# A Minibinder Against the FapR Helix-Turn-Helix Domain

The starting design, a minibinder of 73 residues, lay with its first and third helices against the AraC/XylS-type domain of the Escherichia coli transcriptional activator FapR.

Target sequence: ERIVTLLFSDLTRKWKLSDIAEEMHISEISVRKRLEQECLNFNQLILDVRMNQAAKFIIRSDHQIGMIASLVGYTSVSYFIKTFKEYYGVTPKKFEIG

Starting binder: MKLSRSERLRLELNLSILEDVIEMAEEAGGGYVEEAREAVREFKEEVEANSPGYRRDFIDAFFKLLRLLRRAQ

The first helix ran from the target's Val4 and Phe8, past Asn52, to the basic Lys56 and Arg60. The third laid phenylalanines against the target's Tyr88, Val90 and Phe95. All structures and binding effects here came from computation, not measurement. Each trial was compared with the template, the best design up to that point.

## E23Q

The binder's Glu23 formed a salt bridge with target Arg60. Introducing E23Q gave no real shift in predicted binding. The neutral glutamine made no lasting contact, which suggested that this bridge was dispensable.

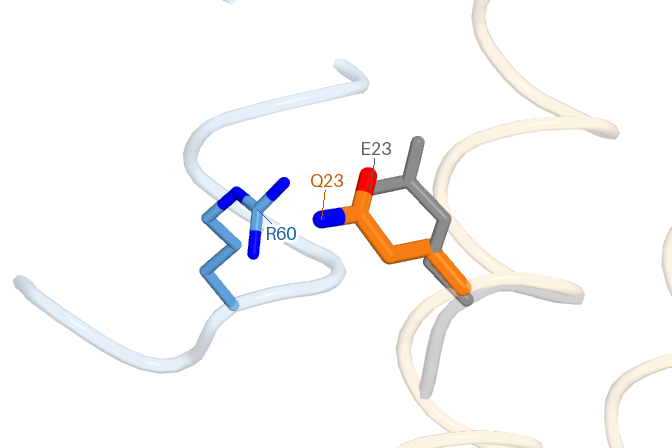
E23Q beside target Arg60, with the old side chain gray, the new one orange and target residues blue. Each close-up shows one of several predicted models, with close polar atoms joined by dashes; the description keeps to bonds found in a majority of the models.

## R5N+R10V+I17L+R70A

The binder's Arg5 rested on target Glu38, and Ile17 on Ala55, Lys56 and Tyr88. Arg10 hydrogen-bonded to target Tyr87, and Arg70 to the backbone of Glu96 and Ile97. The four swaps appeared to hurt modelled binding badly. No reliable pose emerged, possibly because three arginines were removed at once.

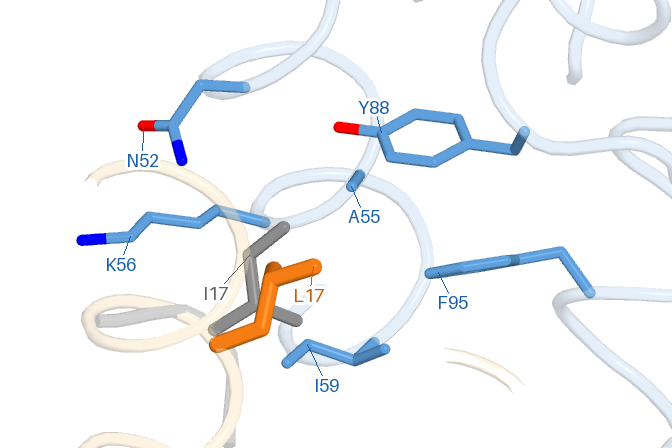
I17L laid onto the template's pose, near target Ala55, Lys56 and Tyr88.

## R10Q+L13A+N14Q+F58D

Besides Arg10, these swaps replaced the binder's Leu13, seated on target Phe8, Asp48 and Asn52; Asn14, which grazed Asn52 and Tyr88; and Phe58, set against Tyr88 and Phe95. The predicted grip loosened greatly, and the binder could not be placed with confidence. Shrinking a leucine and putting a charge against aromatic rings were both plausible causes.

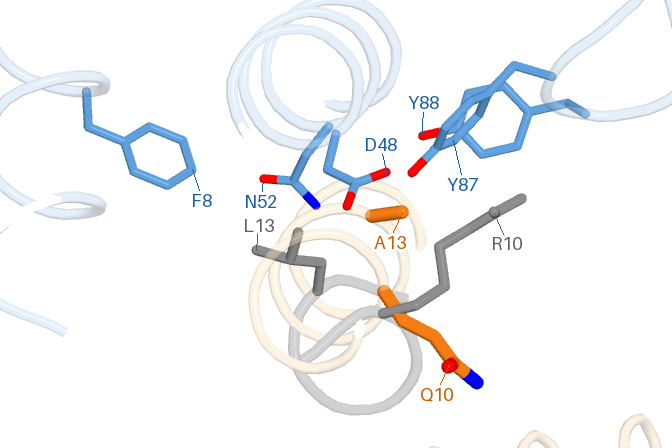
L13A and R10Q laid onto the template's pose, near target Phe8, Asp48, Asn52 and Tyr87.

## S16D+D20E+F62Y

The binder's Ser16 hydrogen-bonded to target Asn52 and Lys56, Asp20 paired with Lys56 and Arg60, and Phe62 lay on Ile59 and Phe95. The outcome for predicted engagement was an improvement, and this became the template.

Asp16 kept the bond to target Asn52 and formed a salt bridge with Lys56, while Glu20 and, newly, Glu27 paired with Arg60. Tyr62 preserved the ring's packing and added a hydrogen bond to the backbone of target Phe95. Better charge matching and the extra hydroxyl may both have contributed.

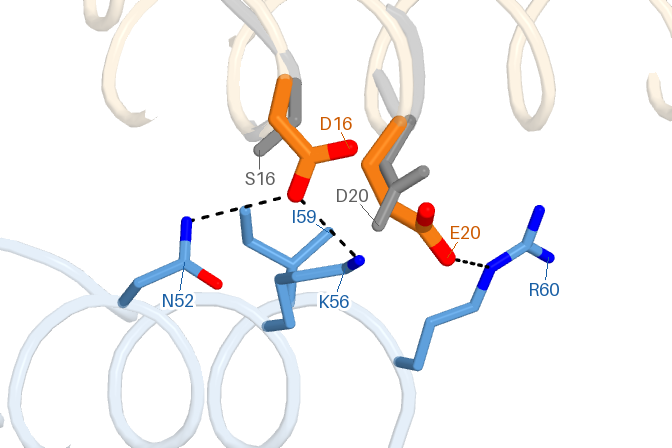
D20E and S16D with target Asn52, Lys56, Ile59 and Arg60.

## S6Q+L13F+A49R

The binder's Ser6 brushed target Cys39 and Leu40, Leu13 sat by Phe8, and Ala49 lay off the interface. Introducing the three swaps left computed binding about level. Gln6 hydrogen-bonded to target Asp48 and the Asn41 backbone, Phe13 also reached Val4 and Val49, and Arg49 found no partner. The added contacts brought no evident benefit.

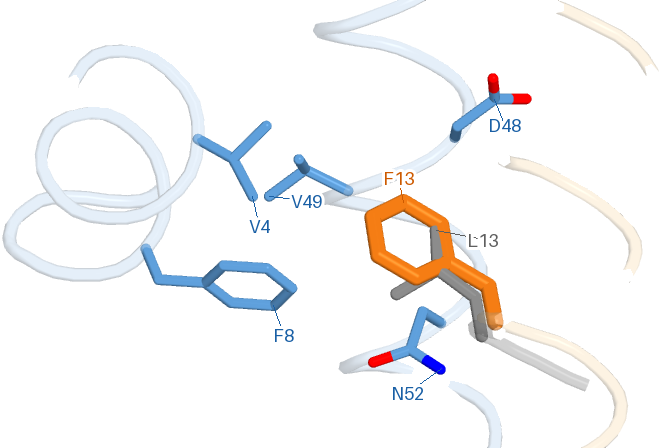
L13F among target Val4, Phe8, Asp48, Val49 and Asn52.

## L9A+E27D+Y62I+R70L

The binder's Leu9 now only skimmed target Val4, Leu45 and Asp48. Glu27 paired with target Arg60, while Tyr62 and Arg70 bonded to the backbone from Phe95 to Ile97. This set seemed very harmful to predicted binding and yielded no dependable pose. Isoleucine and leucine side chains cannot donate those hydrogen bonds, though no single swap could be blamed.

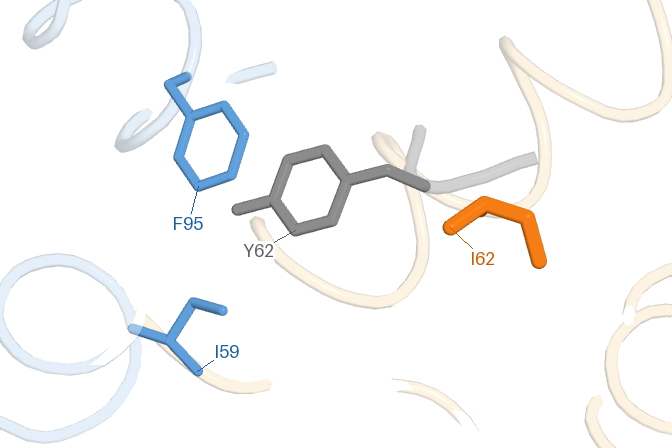
Y62I laid onto the template's pose, near target Ile59 and Phe95.

## L13F

The binder was next altered only at Leu13, the neighbour of target Phe8, Asp48 and Asn52. Its modelled grip stayed much as it was. The ring again extended to target Val4 and Val49, so the site apparently accepted more bulk without rewarding it.

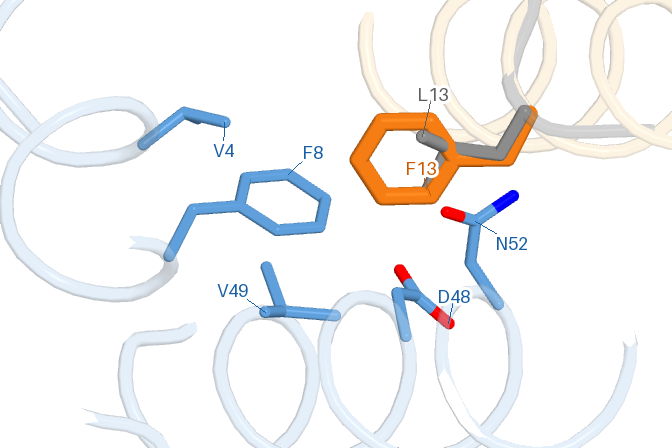
L13F with target Val4, Phe8, Asp48, Val49 and Asn52.

## L9I

The binder's Leu9 made only glancing contact with target Val4, Leu45 and Asp48. The outcome of L9I was better predicted engagement, and the swap was carried forward. Ile9 nestled against target Val4, Phe8, Leu40 and Leu45. Since the two residues are isomers, shape was the likely reason: branching nearer the backbone seemed to fill this hydrophobic patch better.

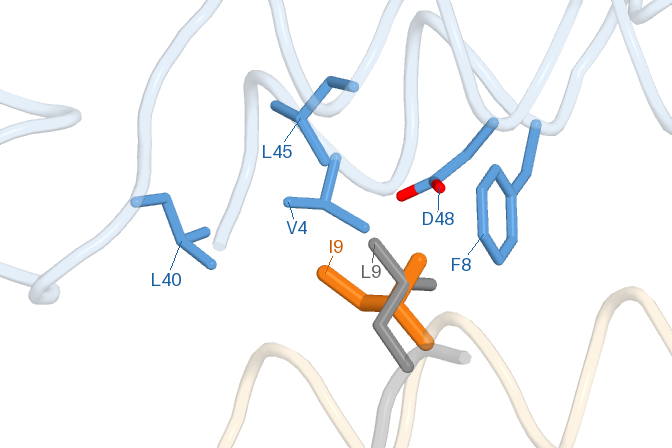
L9I among target Val4, Phe8, Leu40, Leu45 and Asp48.

## L13F with Ile9

The binder's Leu13 still lay on target Phe8, Asp48 and Asn52. Introducing L13F into the new template brought a decline in predicted binding. Phe13 reached target Val4 as before, but Ile9 lost its own contact there. The two side chains, one helical turn apart, may have competed for space.

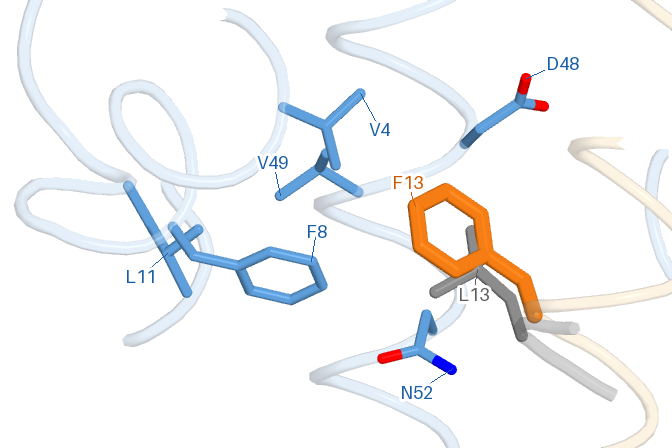
L13F near target Val4, Phe8, Leu11 and Val49.

## I9L+L13V+I17G+E20D

The binder's Ile9 and Leu13 flanked target Phe8, Ile17 covered Ala55 and Tyr88, and Glu20 bridged to Lys56 and Arg60. Changing all four looked severely damaging to modelled binding, and no pose was trustworthy. The swaps probably thinned the helix's contact face, and glycine may have weakened the helix itself.

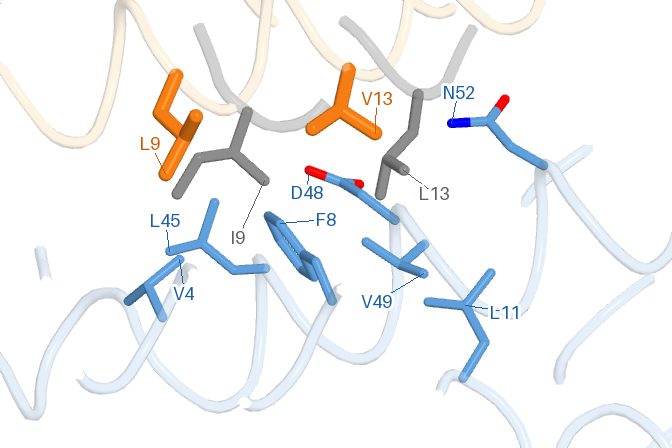
L13V and I9L near target Val4, Phe8, Leu45 and Asn52.

## S6Q+L13F+P52E

The binder's Ser6 grazed target Leu40, Leu13 adjoined Phe8, and Pro52 sat in a loop clear of the target. With these swaps the predicted grip loosened. Gln6 made its hydrogen bonds and Glu52 remained free. Ile9 again lost target Val4, consistent with crowding by Phe13.

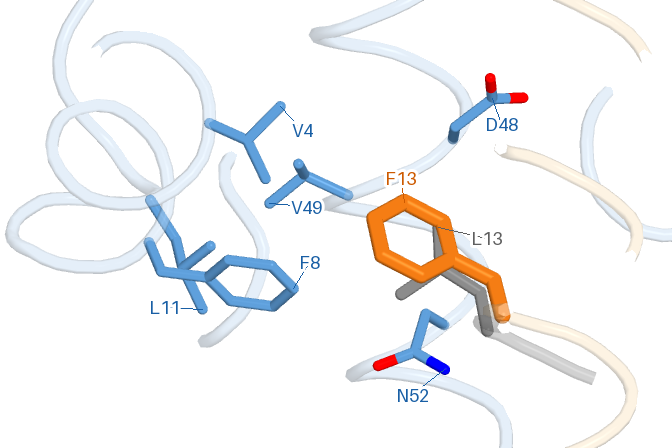
L13F beside target Val4, Phe8, Asp48 and Asn52.

## E26R

The binder's Glu26 had no persistent target contact. The outcome of reversing its charge was a large loss of predicted engagement, with no credible pose. The contacts did not explain this, although the swap may have disturbed the binder's fold or its attraction to the target's basic patch.

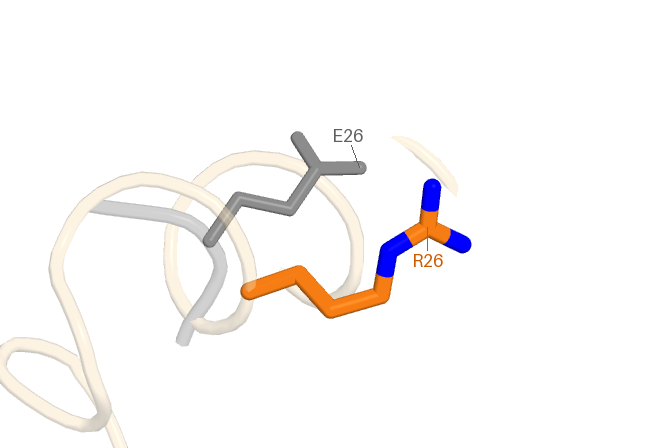
E26R laid onto the template's pose, with no target residue close enough to draw.

## A25M

The binder's Ala25 also lay off the interface. Introducing A25M produced no appreciable shift in computed binding. Methionine likewise stayed clear of the target.

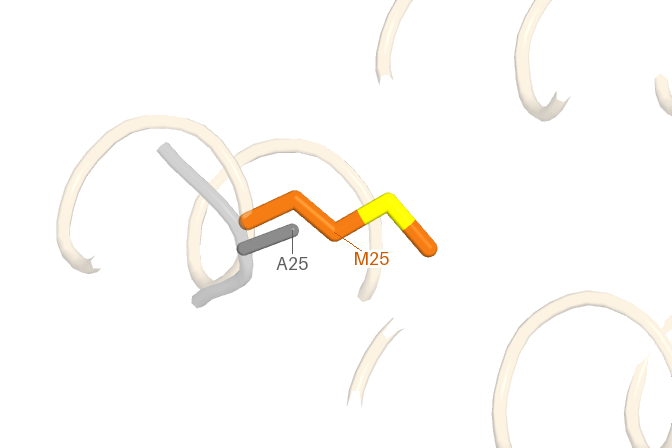
A25M, with no target residue near enough to show.

## M1S+S6Q+L13F+N14L

The binder's Met1 was free, Ser6 brushed target Leu40, Leu13 lay by Phe8, and Asn14 just reached Tyr88. This combination appeared to help predicted binding and became the template.

Leu14 packed against target Tyr88, and Phe13 now touched Leu11 instead of Val4, perhaps easing the crowding. Gln6 met target Leu40 and Gln44 and bonded to the Asn41 backbone. Arg10 gave up its bond to the target's Tyr87 backbone and gained a hydrogen bond to Gln44 and a salt bridge with Asp48. Because S6Q and L13F had not helped earlier and Ser1 touched nothing, Leu14 was a plausible contributor, but it was never tested alone.

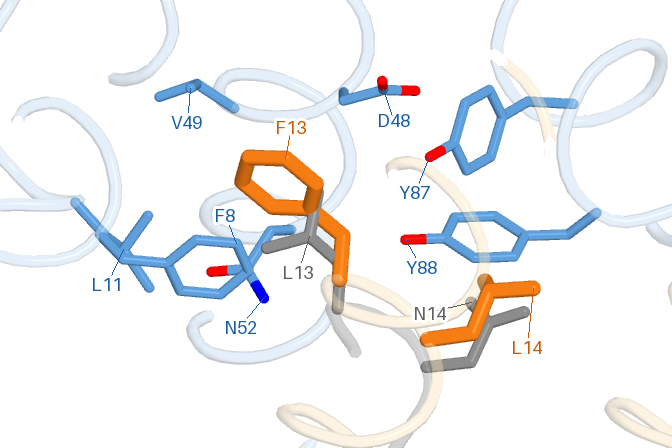
L13F and N14L with target Phe8, Leu11, Tyr87 and Tyr88.

## I9L+M24I+R55F

The binder's Ile9 packed against target Val4, Leu40 and Leu45, and Met24 against Ile59 and Arg60. Arg55 rested on target Tyr88 and bonded to the Glu86 backbone. So altered, the binder had a far looser predicted grip. Ile24 kept the old contacts, but Leu9 only skimmed its patch, and Phe55 lay on target Tyr87 and Tyr88 without the hydrogen bond. Either loss could have mattered, and the first agreed with the earlier preference for isoleucine.

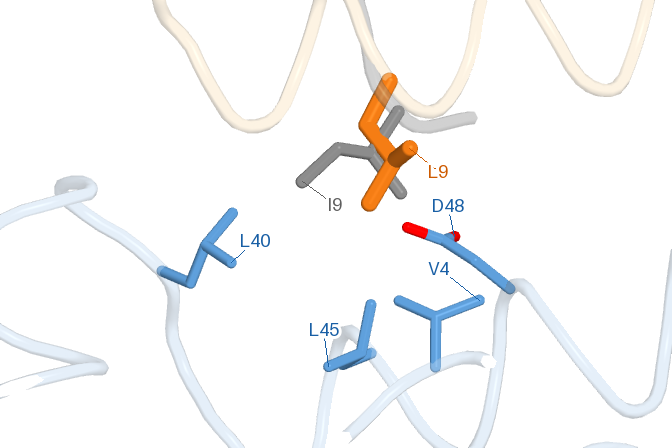
I9L near target Val4, Leu40, Leu45 and Asp48.

## E23T

The binder's Glu23 by now only grazed target Arg60. The outcome of E23T for predicted engagement was essentially no change. Threonine was equally peripheral, again suggesting that this position needed no charge.

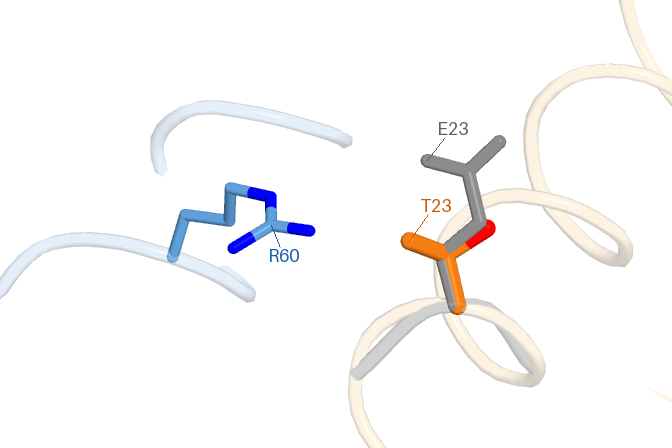
E23T beside target Arg60.

## What the target wants

The best design carried M1S+S6Q+L9I+L13F+N14L+S16D+D20E+F62Y. It was predicted to bind far better than the start, with a confidently modelled interface.

Final binder: SKLSRQERIRLEFLLDILEEVIEMAEEAGGGYVEEAREAVREFKEEVEANSPGYRRDFIDAYFKLLRLLRRAQ

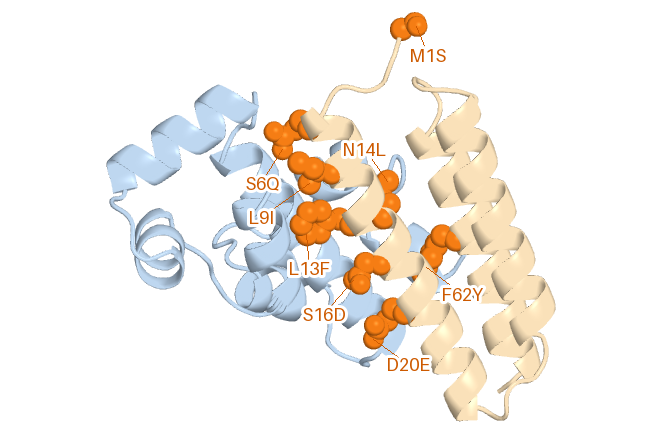
The final complex, target pale blue and binder pale orange, with side chains that differ from the start as orange spheres.

The predictions favored a hydrophobic stripe along the binder's first helix: isoleucine at 9 against target Val4, Leu40 and Leu45, a large side chain at 13 against Phe8, and Leu14 and Ile17 against Tyr88. Phenylalanine at 13 depended on its surroundings, and accompanied a gain only alongside Ser1, Gln6 and Leu14. Further along, acids at binder positions 16, 20 and 27 matched target Lys56 and Arg60, while 23 and 25 tolerated change.

On the third helix, the favored designs kept aromatics at 58, 62 and 63 over the target's Tyr88, Val90 and Phe95. Binder Arg55, Tyr62 and Arg70 bonded to the target backbone, and Arg10 paired with Asp48.

The predictions disfavored leucine at binder position 9 and arginine at 26. They also argued against shrinking the hydrophobic stripe, charging position 58 or removing the interface arginines, although that evidence came only from combined swaps.